# Fitting a minibinder to a response regulatory domain

A phenylalanine in a loop is the landmark of this site, with a strip of largely hydrophobic helical surface running beside it. The target is a response regulatory domain-containing protein from unclassified Betaproteobacteria, and the binder is a helical protein of 87 residues. All structures and binding effects here are computed and would need confirming by experiment.

Target sequence: MATNILVVDDNPDLGLTLKLALELEGYAAEIATTGTEALARQRQNPAHVVITDIFMPDSDGFELIGTVKREFPATRIIVMSGGGQKLKRDYLSSAELMGVDATLQKPFEIGDLLKVLKSF

Starting binder: MSPEEARRALATPENVEKLRGIVQRLIAILNSPDSPISASTITQANLAIAALERAEPFPPEARRELRRLLRELERLRRERRRARARQ

A model of the two together, with the target as the first chain:
Amino acid sequence: MATNILVVDDNPDLGLTLKLALELEGYAAEIATTGTEALARQRQNPAHVVITDIFMPDSDGFELIGTVKREFPATRIIVMSGGGQKLKRDYLSSAELMGVDATLQKPFEIGDLLKVLKSF
Amino acid sequence: MSPEEARRALATPENVEKLRGIVQRLIAILNSPDSPISASTITQANLAIAALERAEPFPPEARRELRRLLRELERLRRERRRARARQ
Repeated sequence: MATNILVVDDNPDLGLTLKLALELEGYAAEIATTGTEALARQRQNPAHVVITDIFMPDSDGFELIGTVKREFPATRIIVMSGGGQKLKRDYLSSAELMGVDATLQKPFEIGDLLKVLKSF
Repeated sequence: MSPEEARRALATPENVEKLRGIVQRLIAILNSPDSPISASTITQANLAIAALERAEPFPPEARRELRRLLRELERLRRERRRARARQ
């Protein structure tokens, strides 16, 4: 049975690319472009792994992380960071304190993601 | 899952064409002199090219060319970031 993954990112091309790349590696993957959509999908069909960006327009990525951790404690969370400014580093440190299972710094390659997924 | 099994399961012509379209949009960004190239852009390129290679294995020359394009994206991202920071 394939591990099912929920990819959460406001960039639809990146989300589609992640979905296709993960499916070629044998995972089942779905996409959400907002935190609200992600929670709705997670509640309907809980994923084994949620891969999410922290910084999304119209959504608080930390609120998504907190809710998934509370309602779905078995779900693993990977946070993607867009990199860049010192403020973004402060938020990634906060995600680590919330106990997310891994972080990936953009830009990353499929091998980086697979290493994390295989570690679970 | 073996690389061949993954390739067979998901290498539909539709999925391959979607990945090619994503790469073409990324090339268009390279050719636009004022477009910023973000970390998400580079990640998208890395993932799409790797996925295409899994779905349609390239001859060695084509593989080298795609890796060269990835390095060019990274180089141009650094150059364009430096140019904007100086403005």

That phenylalanine is target F108, in the loop from K106 to E109. The binder lays helix 3 along this loop and across target L14, L18 and I110. Helix 2 meets target D13, L16 and L20, and helix 1 reaches target E23 and L24. Each variant changes the binder and is compared with the working design, the best one so far.

## 1. I42→D

Binder I42, on helix 3, packs against target P107. With I42→D, predicted binding comes out stronger, and this becomes the working design. The aspartate still rests on P107. Binder A39 picks up target G82 and binder Q44 picks up target T17, while contacts with target L20 and A21 loosen. The binder may be settling a little differently, but the contacts do not show why aspartate is preferred.

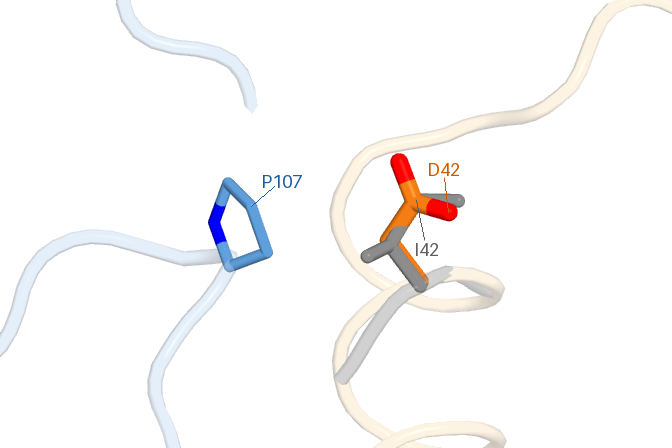
I42→D beside target P107, with the old side chain in gray, the new one in orange and the target in blue. Only one of the repeated predictions is pictured each time, with dashes for its possible hydrogen bonds; a bond that most other predictions lack is treated as absent in the text.

## 2. R25→L and Q44→I

Binder R25, on helix 2, forms a salt bridge with target D13, and Q44, on helix 3, lies against target D13, L14 and T17. The pair is predicted to weaken binding and is dropped. Isoleucine keeps all three neighbors, but leucine hardly reaches D13. Losing the charge pair is a plausible cost, though the two changes cannot be separated.

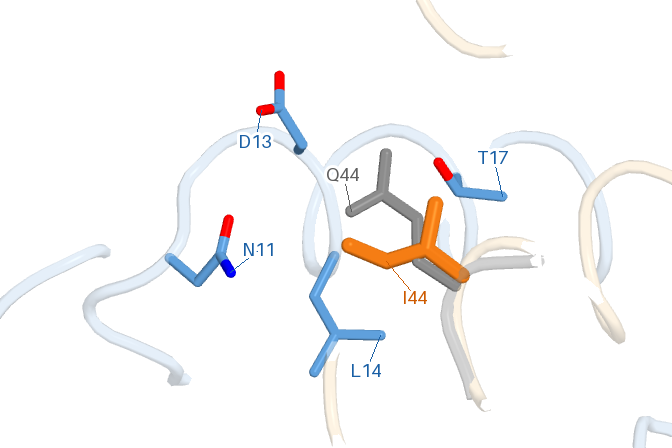
Q44→I with target N11, D13, L14 and T17.

## 3. I22→W and L47→W

Binder I22, on helix 2, touches target L16 and T17, while L47, on helix 3, sits against target L18, A21 and I110. Introduced together, the tryptophans severely impair modelled binding and are not kept. No reliable docking arrangement emerges. Two indole rings are probably more than this closely packed surface can hold.

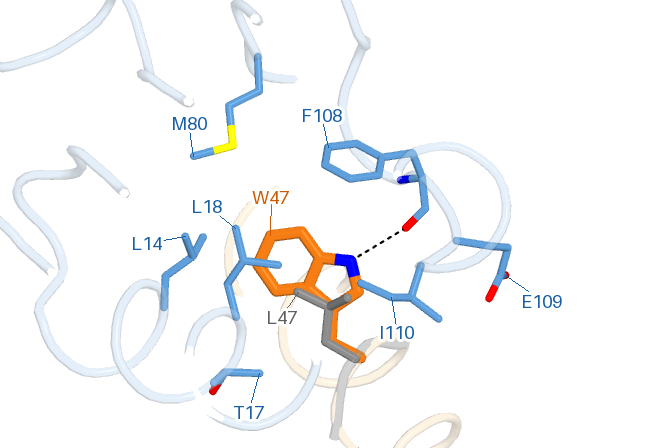
L47→W among target L14, T17, L18, F108 and I110.

## 4. L70→A

Binder L70 lies on helix 4 and has no lasting contact with the target. The predicted interface with L70→A is about as good as before, and the working design stays as it is. Alanine makes no steady contact either, which presumably explains the indifference.

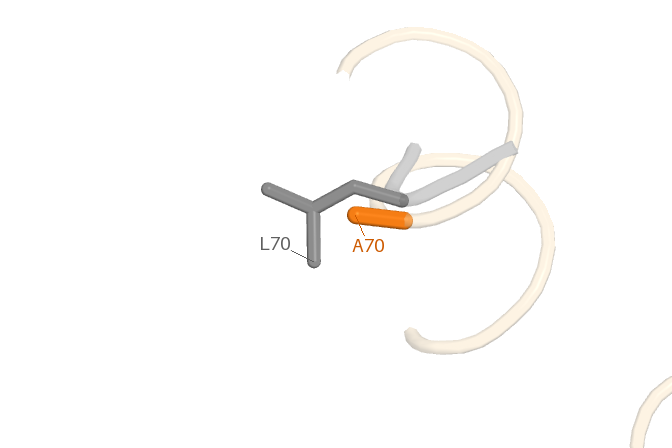
L70→A, with no target residue near enough to draw.

## 5. L47→H

Binder L47 occupies the hydrophobic patch formed by target L18, A21 and I110. L47→H leaves a much weaker predicted binder and is discarded. Histidine keeps L18 and I110 and exchanges A21 for target T17 and F108, so it has no shortage of neighbors. The likely trouble is fit: a flat, polar ring suits this spot less well than leucine's flexible hydrocarbon.

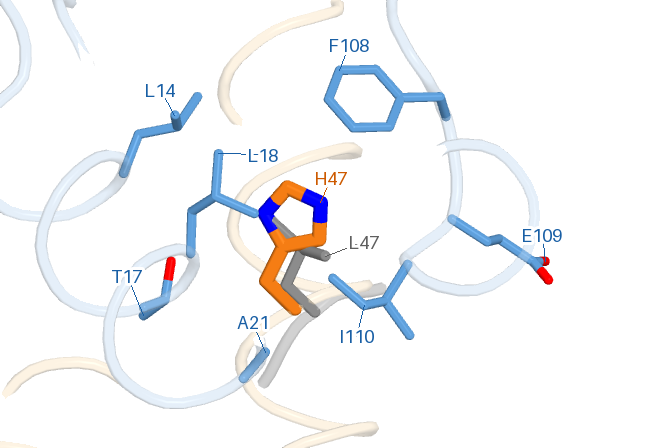
L47→H among target T17, L18, A21, F108 and I110.

## 6. A39→G and R54→Y

On helix 3, binder A39 packs against target G82 and K106, and R54 forms a salt bridge with target E25. Taken together, the changes appear to disfavor binding in the model, so neither is kept. Glycine only grazes target K106 and P107, and tyrosine leans on E25 without a complementary charge. Either loss could matter, and glycine may also loosen the helix.

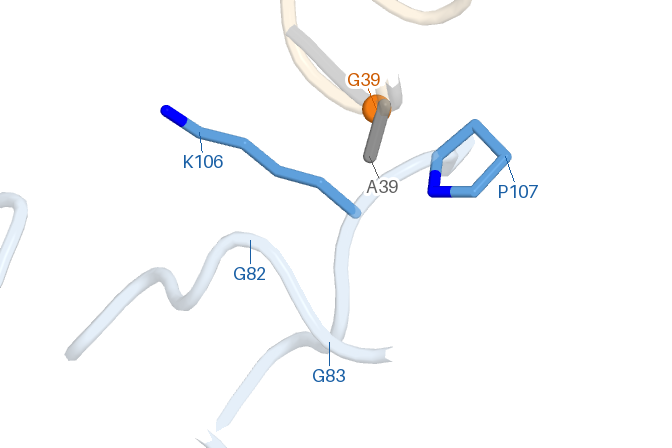
A39→G near target G82, G83, K106 and P107.

## 7. N15→R and Q44→S

Binder N15, on helix 2, just brushes target L20, while Q44 covers target D13, L14 and T17. With both changes, predicted binding comes out weaker, and the working design stands. Arginine packs on L20 and gains a salt bridge to target E23, but serine scarcely reaches its three neighbors. My guess is that the gap at 44 outweighs the new charge pair.

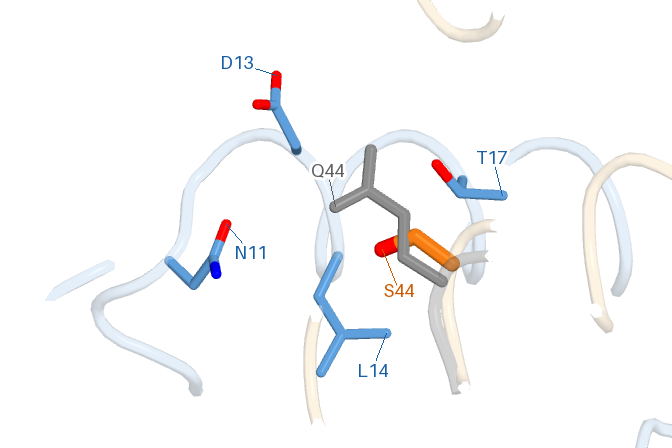
Q44→S with target N11, D13, L14 and T17.

## 8. Q24→E and T41→Q

Neither binder Q24, on helix 2, nor T41, on helix 3, makes steady contact with the target. The calculation predicts weaker binding for the pair, which is set aside. The new side chains also stay clear of the target. Binder A39 loses target G82 and binder N15 gains target L20, but these small shifts offer no clear explanation.

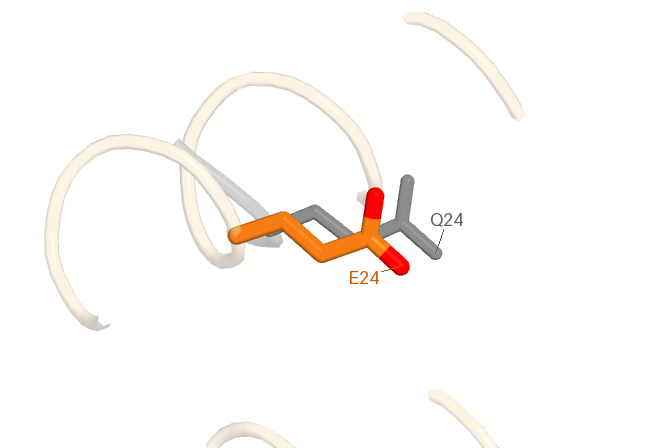
Q24→E, with no target residue close enough to show.

## 9. R25→L and N46→L

Binder R25 pairs with target D13. Binder N46, on helix 3, hydrogen-bonds to the backbone of target F108 and to E109, against which it also packs. Putting leucine at both positions badly impairs predicted binding, and the variant is dropped. The model finds no dependable placement for it. Leucine can make none of those polar bonds, so the binder probably loses two anchors at once.

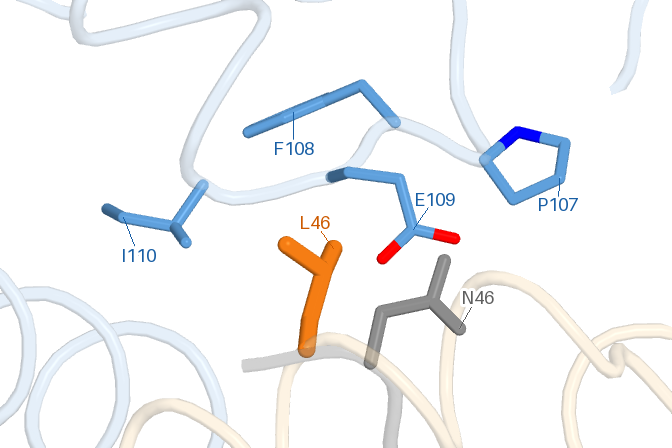
N46→L laid onto the earlier design's pose, beside target P107, F108, E109 and I110.

## 10. L19→Y and N46→D

Binder L19, on helix 2, lightly touches target L20, and N46 bonds to target F108 and E109. The predicted interface is far worse, so neither change goes forward. Tyrosine packs on target L20 and L24 and hydrogen-bonds to the L20 backbone. Aspartate, however, loses both of asparagine's hydrogen bonds and puts a negative charge beside E109, which makes it the likelier culprit.

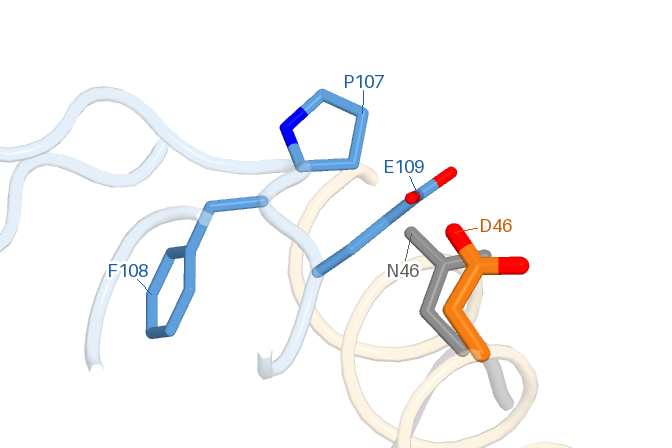
N46→D beside target P107, F108 and E109.

## 11. Q44→E

Binder Q44 rests on target D13, L14 and T17. Q44→E leaves an about equally good binder by prediction, and glutamine is retained. Glutamate keeps the same packing and adds a hydrogen bond to T17. That bond may be offset by bringing an acid near D13, or the position may respond mainly to shape, which hardly changes.

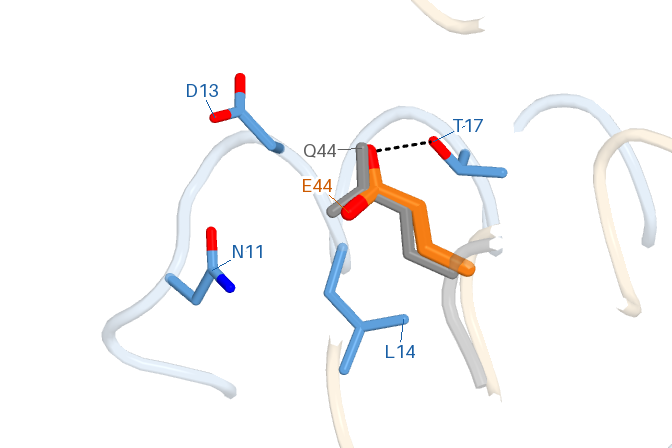
Q44→E with target N11, D13, L14 and T17.

## 12. E5→A and A55→I

Binder E5 is on helix 1 and A55 is in the loop after helix 3, and neither holds a contact with the target. Together the changes appear to favor binding in the model, and both enter the working design. Isoleucine reaches target L24, while A5 stays out of contact. Binder R7 also gains a salt bridge to target E25, though binder A39 loses target G82. Added hydrophobic cover on L24 is the natural explanation, but removing a negative charge near this acidic target could contribute.

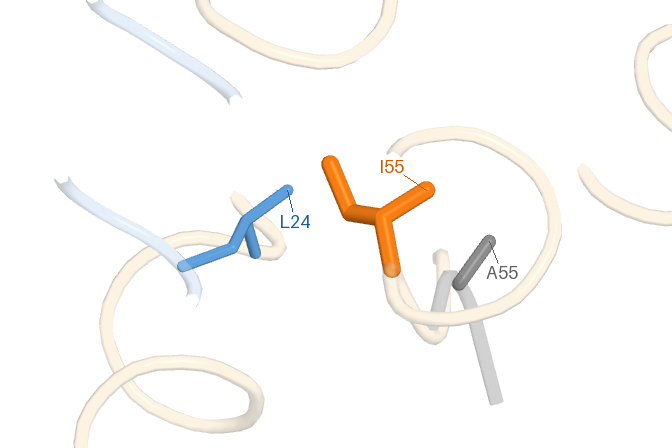
A55→I beside target L24.

## 13. D34→N and Q44→F

Binder D34 sits in the loop before helix 3 with no regular target partner, and Q44 lies over target D13, L14 and T17. With these changes, predicted binding comes out stronger, and both are carried forward. N34 remains out of contact, while phenylalanine takes over the same three neighbors. Its broad ring may cover L14 and T17 better, although the loss of another negative charge could share the credit.

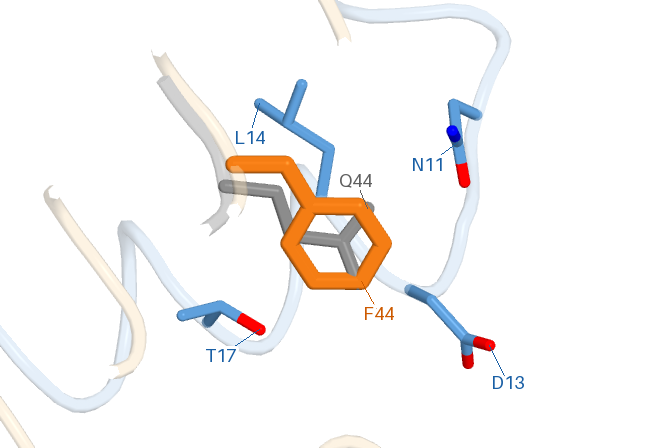
Q44→F with target N11, D13, L14 and T17.

## 14. F44→Q and N46→T

Binder F44 packs on target D13, L14 and T17, while N46 bonds to the target F108 backbone and packs on E109. The pair is predicted to weaken binding sharply and is not adopted. Glutamine keeps its three neighbors, but threonine touches only E109, and the backbone bond is gone. Contacts with target L24, E25 and I110 also fall away. Threonine is probably too short to stand in for the amide, and giving up the ring may add to the cost.

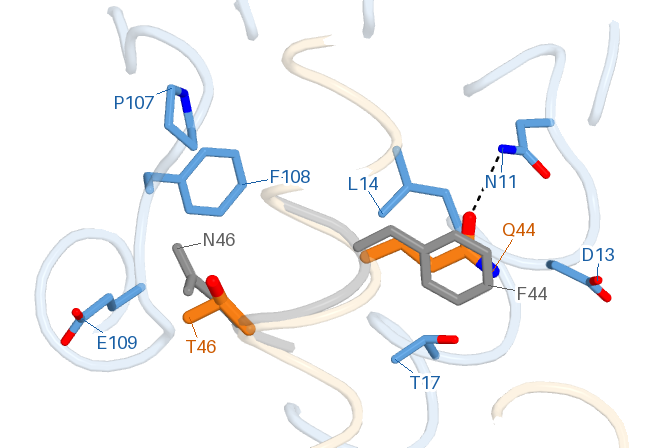
F44→Q and N46→T with target D13, L14, T17, F108 and E109.

## 15. I22→A and N46→D

Binder I22 now touches target D13 and L16, and N46 holds the target F108 backbone. In this binder the two changes impair predicted binding, and the working design is unchanged. Alanine gives up L16. Aspartate again loses the backbone bond and sits close to target E109, so charge repulsion and thinner packing may both be involved.

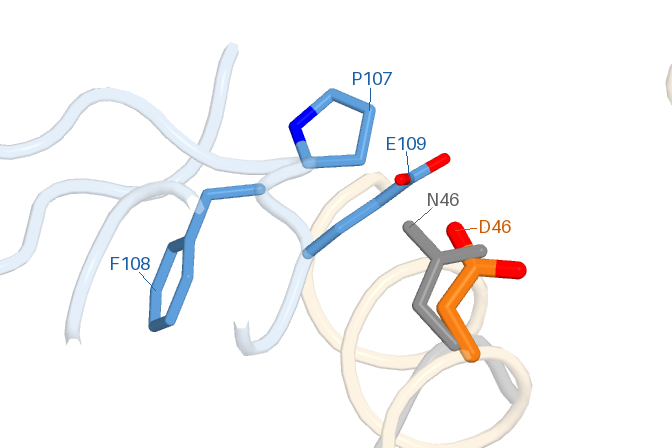
N46→D next to target P107, F108 and E109.

## 16. D42→E and A48→L

On helix 3, binder D42 packs on target P107, and A48 only skims target T17. The modelled interface is much poorer, and the pair is discarded. Glutamate keeps P107 and leucine packs on T17, but binder P3 and R7 lose target E25, and binder I55 loses target L24. The leucine may act as a wedge that shifts the binder, though the longer acid cannot be ruled out.

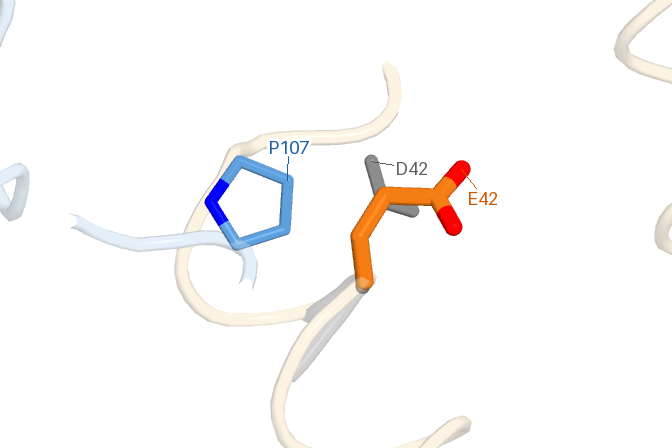
D42→E beside target P107.

## 17. L47→F and A51→P

Binder L47 packs on target L18 and I110, and A51, a turn further along helix 3, is in faint contact with target L24. The changes leave a far weaker predicted binder and are dropped. No convincing complex forms in the model. Proline tends to break a helix, and phenylalanine may crowd the space that leucine fills, so either could be responsible.

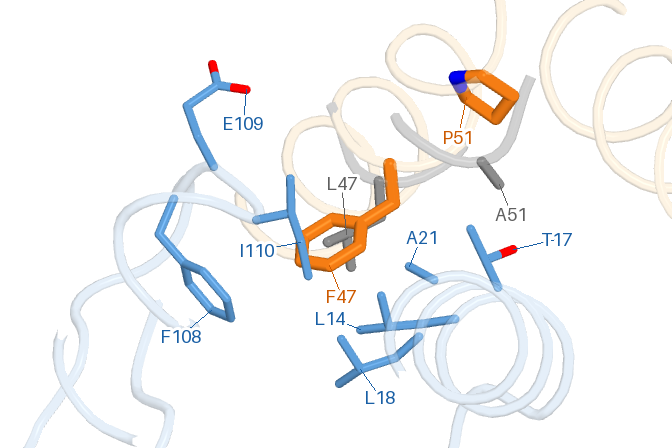
L47→F and A51→P near target T17, L18, A21, F108 and I110.

## 18. T43→Y

Binder T43, on helix 3, packs against target F108 and hydrogen-bonds to its backbone. On its own, T43→Y appears to disfavor binding strongly in the model, and threonine stays. The variant has no well-defined bound position. Tyrosine carries its hydroxyl much further out, so it probably cannot make the same bond, and its ring is likely too large here.

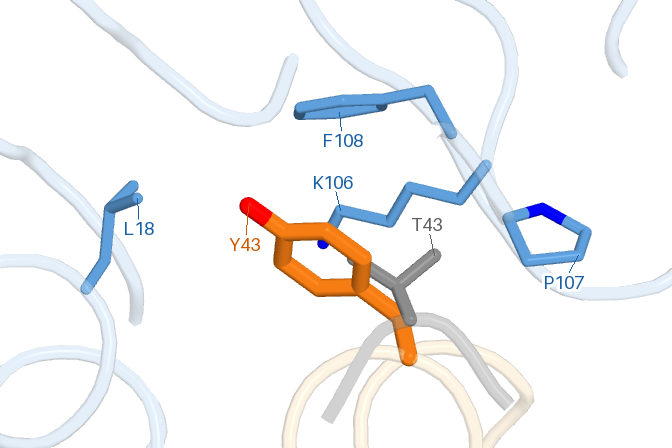
T43→Y with target L18, K106, P107 and F108.

## 19. D42→H and L47→I

Binder D42 rests on target P107, and L47 on target L18 and I110. With both changes, predicted binding comes out far weaker, and neither is kept. Histidine still touches P107, and isoleucine adds target T17 and F108 to leucine's contacts. Elsewhere, binder R7, I22 and A50 lose target E25, D13 and I110, respectively. Isoleucine branches closer to the backbone and may seat the helix differently, but the histidine could be just as responsible.

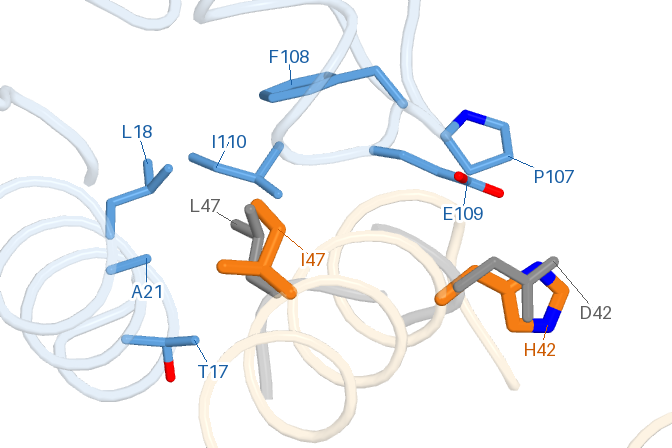
L47→I and D42→H with target T17, L18, P107, F108 and I110.

## What the target wants

The best design is variant 13, which carries E5→A, D34→N, I42→D, Q44→F and A55→I. It is predicted to bind far better than the starting design, with a confidently modelled interface.

Final binder: MSPEAARRALATPENVEKLRGIVQRLIAILNSPNSPISASTDTFANLAIAALERIEPFPPEARRELRRLLRELERLRRERRRARARQ

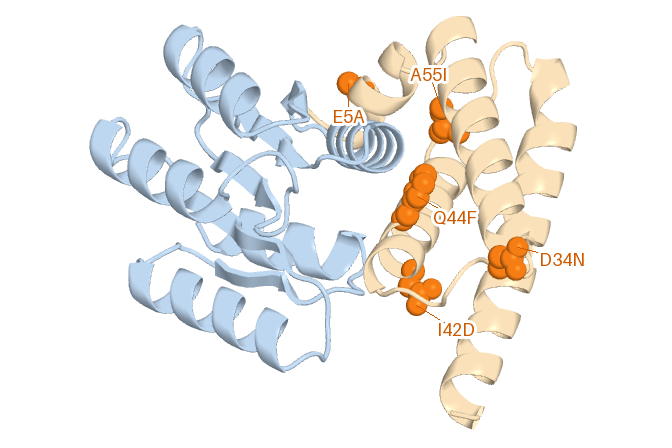
The whole final complex, with the target in pale blue, the binder in pale orange and the side chains that differ from the start as orange spheres.

The predictions favor a binder whose helix 3 grips the target F108 backbone through compact polar side chains, threonine at 43 and asparagine at 46. Next to these, they favor leucine at 47, against target L18 and I110. Every variant that alters one of these three positions is predicted to bind worse, although only T43→Y and L47→H are tested alone.

Around that core, the models prefer aspartate to isoleucine at 42, beside target P107. They also favor phenylalanine at 44, over target L14 and T17, and isoleucine at 55, on target L24, each of which arrives with a second change. Binder arginines meet the target's acids at the rim: R25 with D13, R7 and R54 with E25, and R81 with E109.

The predictions argue against rings at 43 or 47 and against an acid at 46, next to target E109. Less firmly, they disfavor shrinking 22, 39 or 44, enlarging 48, putting proline in helix 3, or giving up the rim salt bridges. An added contact is not enough by itself, since several variants gain one and are still predicted to bind more weakly.